The starting design is a 123-residue nanobody that sits against a largely helical face of a Fusobacterium Fe/B12 periplasmic-binding domain-containing protein, using all three CDR loops and part of its framework. All structures and outcomes here are computed predictions, plausible but not measured.

Target sequence: MRVLLYTSFETTSGKKTTFDDMLQQIGAVNVASEMGISGSKRINRESVIDANPDILIIPIWKSYNTKEESAKKIFQDPGLQTVKAVQKKQVYFLPYRKLTPTSQYMIDGIEALAEVIYQK

Starting design: QVQLVESGGGLVQAGGSLRLSCTASGRTSSIIIMAWFRQAPGKERDRVSAISSNGRYTWYHDSVKGRFTISRDNAKNTVYLQMNSLKPEDTAVYYCAALVVDRSAPRDLYRYWGQGTQVTVSS

In silico complex, binder last:
Amino acid sequence: MRVLLYTSFETTSGKKTTFDDMLQQIGAVNVASEMGISGSKRINRESVIDANPDILIIPIWKSYNTKEESAKKIFQDPGLQTVKAVQKKQVYFLPYRKLTPTSQYMIDGIEALAEVIYQK
Amino acid sequence: QVQLVESGGGLVQAGGSLRLSCTASGRTSSIIIMAWFRQAPGKERDRVSAISSNGRYTWYHDSVKGRFTISRDNAKNTVYLQMNSLKPEDTAVYYCAALVVDRSAPRDLYRYWGQGTQVTVSS
């Protein structure tokens, strides 16, 4: 399973991030790490299309974006319709704090990711 | 598949200590989280503590934080719950559970469970 984090600010999380550590523990591939990205970096839409992930993980911040707004942005974007994750509706919206948890919340983050990546 | 066997339960006075053990066998390499749950009579089953397979991350329910410690011995495929300063409200059946990566279609996040071990704390 090739997984890409794609924020509403057009960023992703690659090597040396808590997101990367969580994906390694559940045996999923972090596409941003395959692309050579370290830390949190900008990623343009064309790179998302070229990477063609199996799963998109979209963070939700209570004060910045809603699931509904984020879903429209992803599913109604004509350029993203060729991406596997979009075509197969493998796009998951999770609270930001579960995707960049502090150490006391890492178990909750791992559970949330395992649920969406492996249960379907 | 994975089998989980708990041990170490029993009767103890308030303020006392117990150490629970959970030994995993079978496809243990597929385990990503080992957790302890407890269920008191008439109550729902609650997660008490959890540890990631690499041992790097732990979690504790607020009601046990500072009193309980989870640890693991990977060579023995065993997870421990050290329970100190026990209170009567800690009385419950304690279950070991494992979250695994598996392409099967199970509904539950924690797929494998032990039989449970009784912990009774008397005043």
């Amino acid at each position: 399973m090739r997984v890409l984090l794609y924020t509403s600010f057009e960023t992703t999380s690659g090597k040396k991030t808590t997101f990367d550590d969580m994906l390694q523990q559940i045996g999923a591939v972090n596409v941003a790490s395959e692309m050579g990205i370290s830390g949190s970096k900008r990623i343009n839409r064309e790179s998302v299309i070229d990477a063609n992930p199996d799963i998109l993980i979209i963070p939700i911040w209570k004060s910045y974006n809603t699931k509904e707004e984020s879903a429209k942005k992803i599913f109604q974007d004509p350029g993203l319709q060729t991406v596997k994750a979009v075509q197969k509706k493998q796009v998951y919206f999770l609270p930001y704090r579960k995707l960049t948890p502090t150490s006391q919340y890492m178990i909750d983050g791992i559970e949330a990711l395992a649920e969406v990546i492996y249960q379907k | 598949q994975v089998q989980l066997v708990e041990s170490g339960g029993g009767l103890v006075q308030a303020g006392g200590s117990l150490r629970l053990s959970c030994t995993a066998s079978g496809r243990t390499s597929s385990i990503i989280i080992m957790a302890w749950f407890r269920q008191a009579p008439g109550k729902e089953r609650d997660r008490v503590s959890a540890i990631s397979s690499n041992g790097r991350y732990t979690w504790y329910h607020d009601s046990v934080k500072g009193r309980f410690t989870i640890s693991r011995d990977n060579a023995k495929n065993t997870v421990y719950l050290q329970m100190n300063s026990l209170k009567p409200e800690d009385t419950a059946v304690y279950y070991c559970a494992a979250l695994v990566v598996d392409r099967s279609a199970p509904r539950d996040l924690y797929r494998y469970w032990g039989q449970g071990t009784q912990v009774t704390v008397s005043s």

The binder's Ile33, Ala50, Tyr57 and Trp59 gather around target Ile107, while its Ile32 and Val101 cover target Ile26, with Val101 also reaching target Tyr118. Acidic residues border this hydrophobic surface. Target Asp21 forms a salt bridge with binder Arg56 and a hydrogen bond with Tyr57, and framework Arg47 pairs with target Asp108 and Glu111. CDR3 residues Leu99, Leu109 and Tyr110 also lie against Glu111.

The V101K mutant scores above the starting design and is carried forward. Lysine in this CDR3 position rests on target Ile26 and Tyr118, as valine does. Nearby, binder Ile32 now reaches Tyr118 and binder Leu99 meets target Ala114. The long, unbranched side chain may let its neighbours settle closer while still offering a hydrocarbon surface.

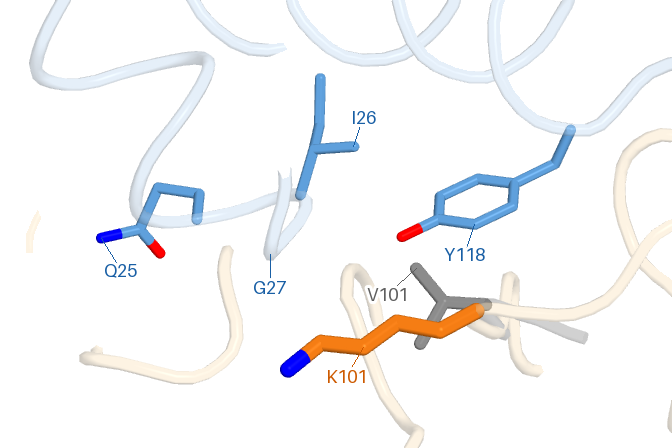
V101K beside target Ile26 and Tyr118, with the old side chain gray, the new one orange and target residues blue. Each close-up shows one of several predicted models, with close polar atoms joined by dashes; some don't hold up in repeat predictions, and the text doesn't count them.

N54D+L99M+R103P scores below the V101K design. In CDR2, Asp54 keeps asparagine's hydrogen bond to target Gln25. In CDR3, Met99 retains target Glu111 but loses Ala114, and Pro103 stays on target Tyr118 without arginine's hydrogen bond to the backbone of target Ile117. Binder Ile32 also leaves Tyr118. The CDR3 substitutions seem the likelier cause, though neither is tested alone.

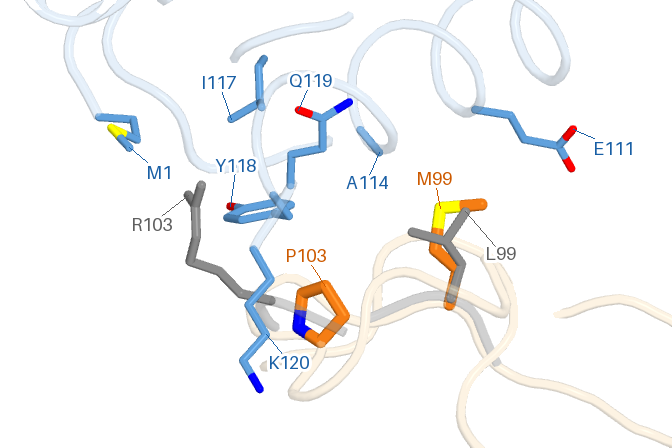
R103P and L99M near target Glu111, Ala114, Ile117 and Tyr118.

N54D+S104Y+A105D scores above the V101K design, and all three substitutions are kept. Where CDR3 Ser104 only grazes the target's C-terminal end, Tyr104 lies along target Glu115, Tyr118 and Gln119 and hydrogen-bonds to the Glu115 backbone. Its own main chain also bonds to that of target Tyr118 and Lys120. Binder Asp54 preserves the bond to target Gln25, and binder position 105 has no lasting contact before or after. The tyrosine is thus the most visible change, but its contribution is not isolated.

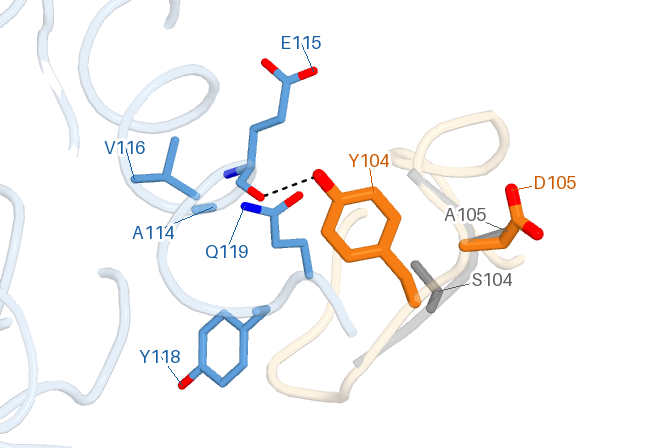
S104Y and A105D near target Glu115, Tyr118 and Gln119.

The reversion K101V scores far below the best design so far. Valine now only brushes target Ile26 and Tyr118, binder Leu99 leaves target Ala114, and binder Tyr104 loses both its packing and its hydrogen bond at target Glu115. This single substitution suggests that Lys101 helps position the surrounding loop as well as making contacts of its own.

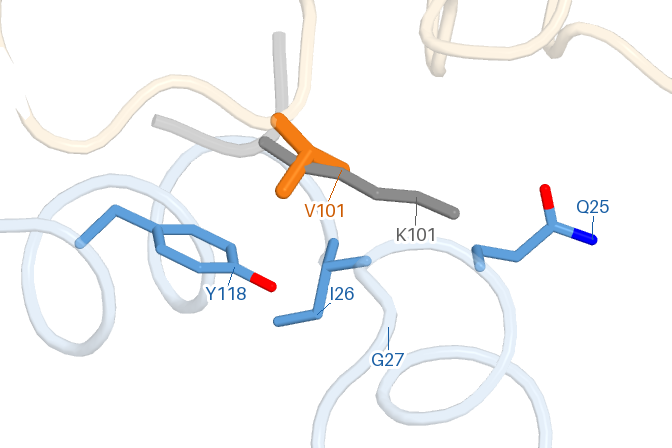
K101V beside target Ile26 and Tyr118.

With S53G+R103T+Y110W, the design scores below the best so far. The short Thr103 still touches target Lys120 but gives up arginine's contact with target Tyr118 and its bonds to the backbone of Ile117 and Gln119. Trp110 hydrogen-bonds to target Glu111 without tyrosine's packing, and CDR2 position 53 stays marginal. Binder Ala50 and Leu99 also part from target Ile107 and Ala114, respectively, consistent with a looser fit.

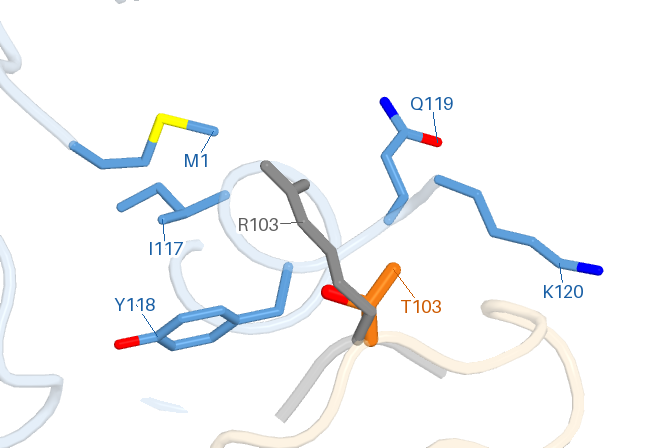
R103T near target Ile117, Tyr118, Gln119 and Lys120.

The I32L+S53L+Y110N mutant scores below the best design so far. Leu32 in CDR1 keeps target Ile26 but not Tyr118, and the small Asn110 no longer holds target Glu111. Leu53 gains packing and a backbone hydrogen bond at target Gln25, which binder Ser52 and Tyr57 also engage. These gains apparently do not offset the losses, which extend to binder Tyr57 on target Ile107 and binder Lys101 on target Ile26.

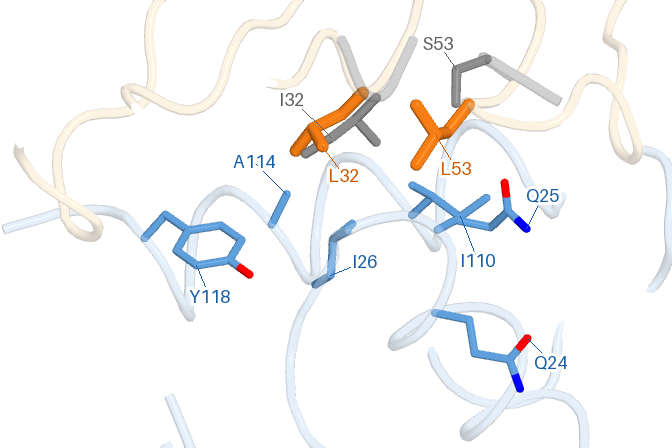
I32L and S53L near target Gln25, Ile26 and Tyr118.

I32W+D54H+K101W scores far below the best design so far, and the nanobody can no longer be placed reliably. Binder Ile32 and Lys101 share target Ile26 and Tyr118, so two tryptophans may overcrowd that patch, while histidine replaces the aspartate bonded to target Gln25. Without a dependable structure, the cause remains conjecture.

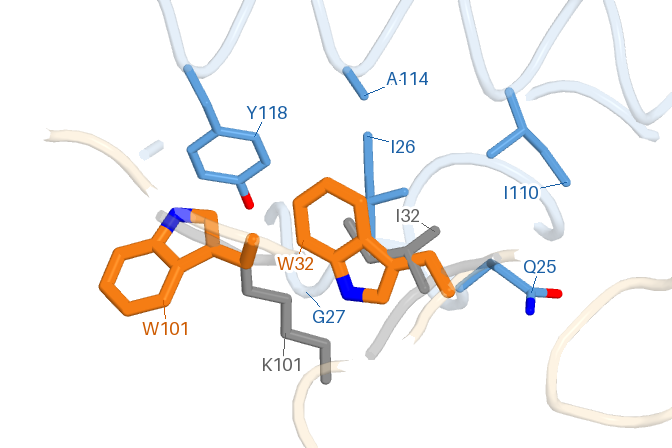
I32W and K101W with target Ile26 and Tyr118.

Combining D54N+Y57W+L99Y gives a mutant that scores far below the best design so far. Local contacts explain little: Asn54 engages target Gln25 more fully, and Tyr99 keeps target Glu111 and Ala114. Trp57 in CDR2 still bonds to target Asp21, though it trades Ile107 for Ser103 on the target. Farther away, binder Tyr104 loses target Gln119 and its main-chain bonds to Tyr118 and Lys120, perhaps because the larger rings shift the binder.

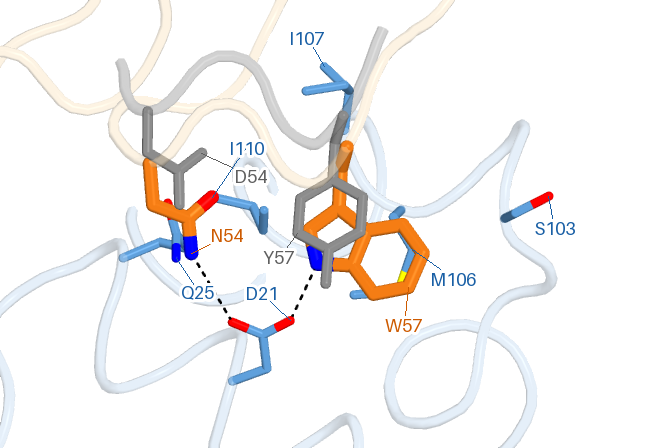
Y57W and D54N near target Asp21, Gln25, Ser103 and Ile107.

Y57N+K101F+R103K scores far below the best design so far. Asn57 bonds to target Gln25 instead of Asp21, and binder Asp54 loses its own bond to Gln25. Phe101 keeps target Tyr118 but misses Ile26, and binder Tyr104 no longer bonds to the backbone of target Glu115. Lys103 makes no stable contact, suggesting that positive charge alone may not replace arginine's broad, hydrogen-bonding guanidinium group.

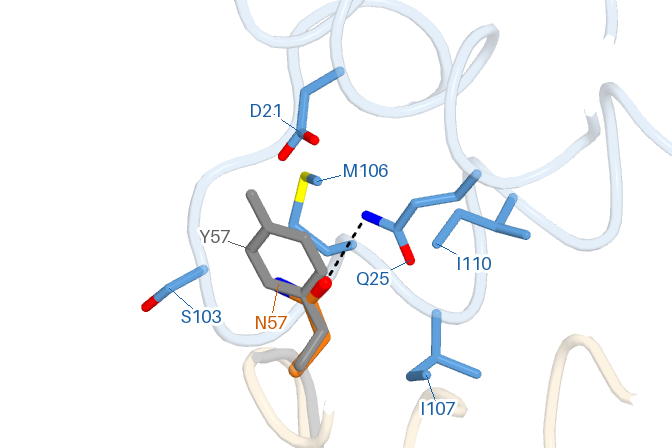
Y57N near target Asp21, Gln25, Met106 and Ile107.

D102E scores about level with the best design so far and is not adopted. Either acid at this CDR3 position only skims target Tyr118. A salt bridge appears between binder Asp105 and target Lys120 with no evident benefit, as is common for ion pairs exposed to water.

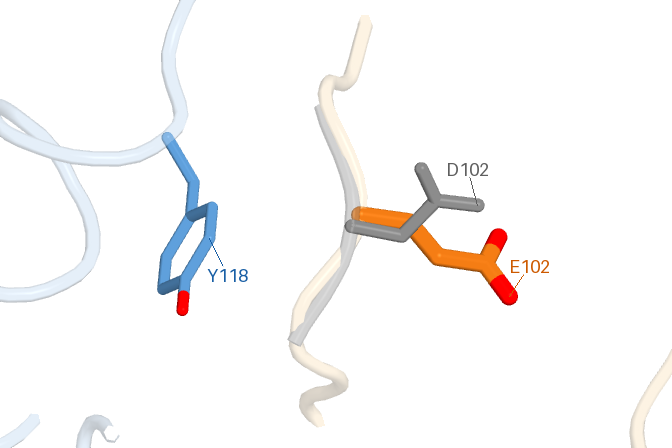
D102E beside target Tyr118.

The Y57T+K101S+L109D mutant scores far below the best design so far and yields no trustworthy arrangement of the complex. Threonine and serine shorten the side chains that cover target Met106, Ile107, Ile26 and Tyr118. Asp109 puts a negative charge where leucine lies against target Glu111 and Glu115. Lost packing and repulsion are both plausible causes.

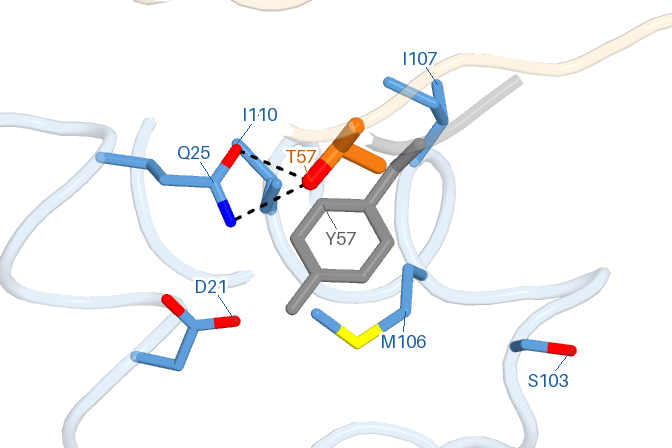
Y57T with target Asp21, Met106 and Ile107.

I33L+S52I+L99K scores far below the best design so far. Leu33 in CDR1 nearly lets go of target Ile107 and Ile110, while Ile52 in CDR2 moves onto them. Lys99 exchanges target Ala114 for a salt bridge with Glu115. Binder Ala50, Tyr57 and Leu109 lose their packing on target Ile107, Asp21 and Glu111, respectively, so the new contacts seem to come at the expense of the established fit.

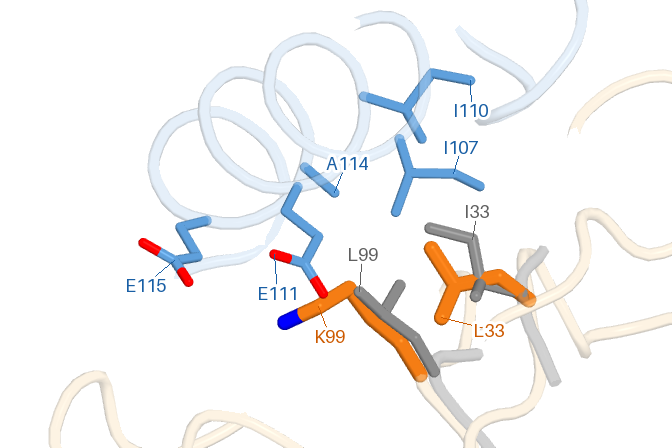
L99K and I33L near target Ile107, Ile110, Ala114 and Glu115.

With R56Y+T58V+Y110D, the design scores far below the best so far. Tyr56 in CDR2 forfeits the salt bridge to target Asp21 and finds no replacement, while position 58 remains peripheral. Asp110 leaves target Glu111, plausibly repelled, and pairs with target Lys120. Binder Arg103 also loses target Tyr118 and its bond to the Gln119 backbone. Removing partners from two target acids probably outweighs the new ion pair.

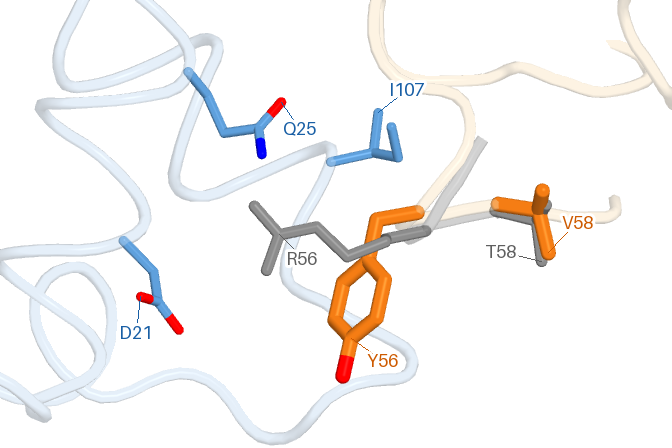
T58V and R56Y near target Asp21, Gln25 and Ile107.

A50V scores below the best design so far. Both side chains touch target Ile107 from CDR2, but with valine, binder Tyr57 gains target Gln25 and binder Arg103 slips off target Tyr118. The space beside Ile107 may be tight enough that a branched residue nudges the whole nanobody.

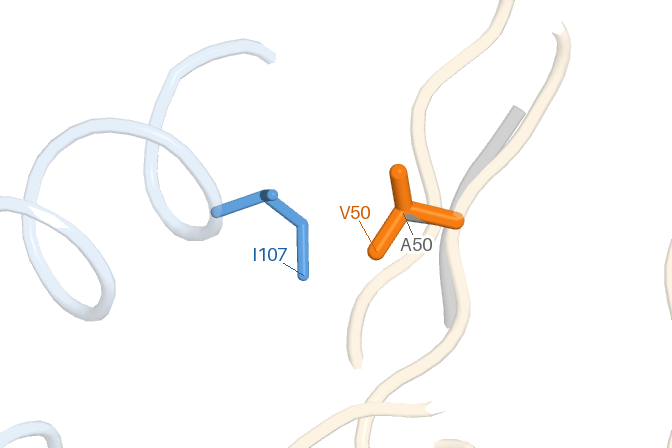
A50V beside target Ile107.

The A50N+D54L+T58V mutant scores far below the best design so far. Asn50 sets a larger, polar group against hydrophobic target Ile107, and Leu54 touches target Gln25 without the former hydrogen bond; either mismatch could contribute. Val58 remains at the margin. In CDR3, Pro106 gains target Gln119, but Leu99 loses target Ala114, Lys101 loses target Ile26, and Tyr104 loses its bond to target Glu115.

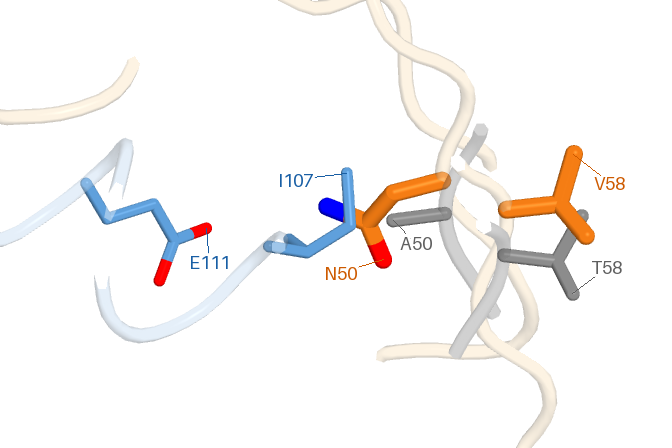
A50N and T58V near target Ile107 and Glu111.

I33F scores about the same as the best design so far, which stays unchanged. The ring keeps isoleucine's contacts with target Ile107 and Ile110 and extends to Glu111. Binder Tyr57 gains target Gln25, while binder Leu99 loses target Ala114. The site evidently has room for an aromatic residue, with no clear advantage from it alone.

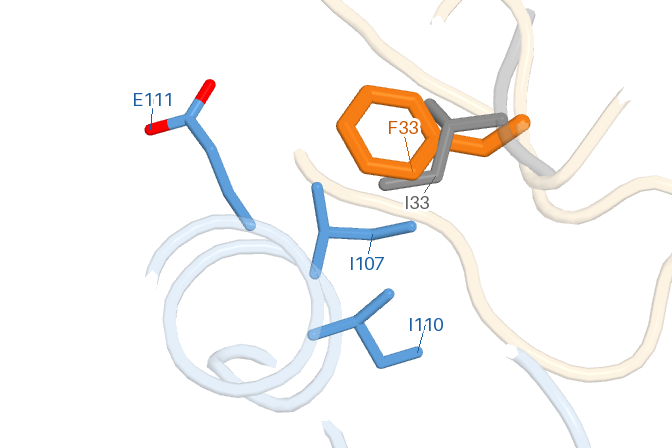
I33F beside target Ile107, Ile110 and Glu111.

I33F+D102E+P106K scores above the best design so far, and all three substitutions are carried forward. Phe33 again adds target Glu111 to Ile107 and Ile110, Glu102 only skims target Tyr118, and neither proline nor lysine at CDR3 position 106 makes a lasting contact. Since the first two substitutions are neutral singly, the gain may come from Lys106 or from the combination. The contacts do not explain it; altered loop flexibility or attraction to the acidic surface is possible.

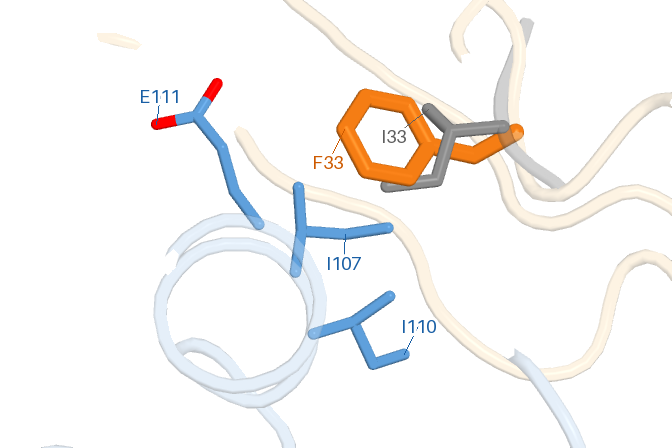
I33F, as part of the triple mutant, beside target Ile107, Ile110 and Glu111.

R56G+Y57S+K101F scores far below the best design so far, and its position on the target is uncertain. Glycine and serine remove the arginine and tyrosine that hold target Asp21, along with the ring covering target Met106 and Ile107. Phenylalanine replaces a lysine that spans target Ile26, Gly27 and Tyr118. Disturbing CDR2 and CDR3 together probably leaves too little to orient the binder.

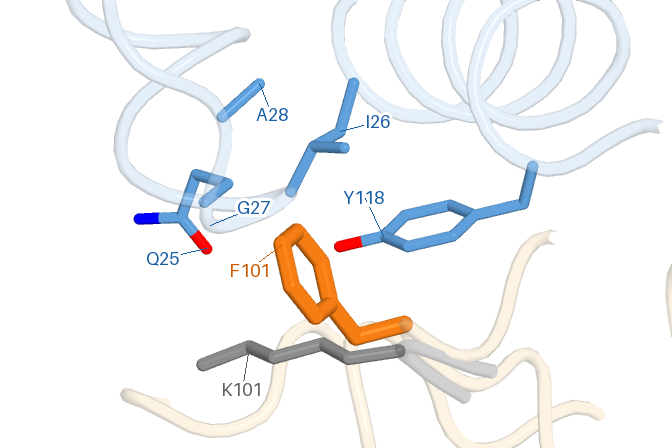
K101F, laid onto the earlier design's pose, near target Ile26, Gly27 and Tyr118.

The best design overall carries I33F+N54D+V101K+D102E+S104Y+A105D+P106K. It scores far above the starting design, and its interface is predicted with confidence.

Final design: QVQLVESGGGLVQAGGSLRLSCTASGRTSSIIFMAWFRQAPGKERDRVSAISSDGRYTWYHDSVKGRFTISRDNAKNTVYLQMNSLKPEDTAVYYCAALVKERYDKRDLYRYWGQGTQVTVSS

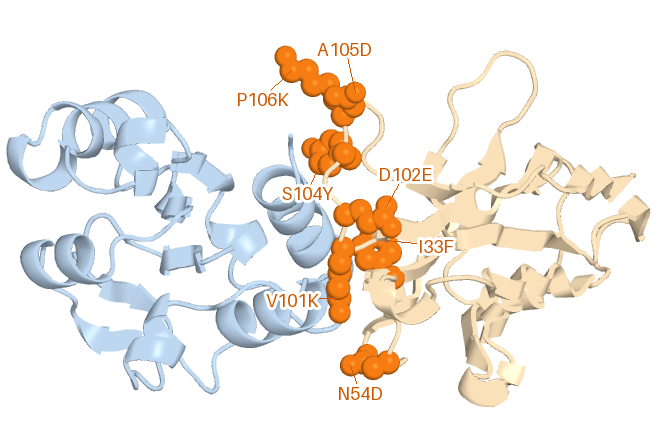
The whole final complex, with the target pale blue, the binder pale orange and side chains that differ from the start as orange spheres.

Against this target, the predictions favor a close hydrophobic fit around target Ile107 and Ile110, supplied by isoleucine or phenylalanine at binder position 33, a small alanine at 50, and the rings of Tyr57 and Trp59. They also favor matched partners at the polar border: binder Arg56 and Tyr57 for target Asp21, aspartate or asparagine at 54 for target Gln25, and binder Arg47 for target Asp108 and Glu111. Binder Leu99, Leu109 and Tyr110 complete the cover of Glu111.

Toward the target's C-terminal end, the preferred binder has Ile32 and the long, flexible Lys101 over target Ile26 and Tyr118, with its Arg103 and Tyr104 hydrogen-bonding to the target backbone. Single substitutions argue most directly against valine at binder positions 101 and 50. Combined mutants suggest also avoiding large rings at 101, small residues at 57, acids at 109 or 110, and replacement of Arg56, Leu99 or Arg103. New contacts are generally not predicted to help binding when they displace these anchors.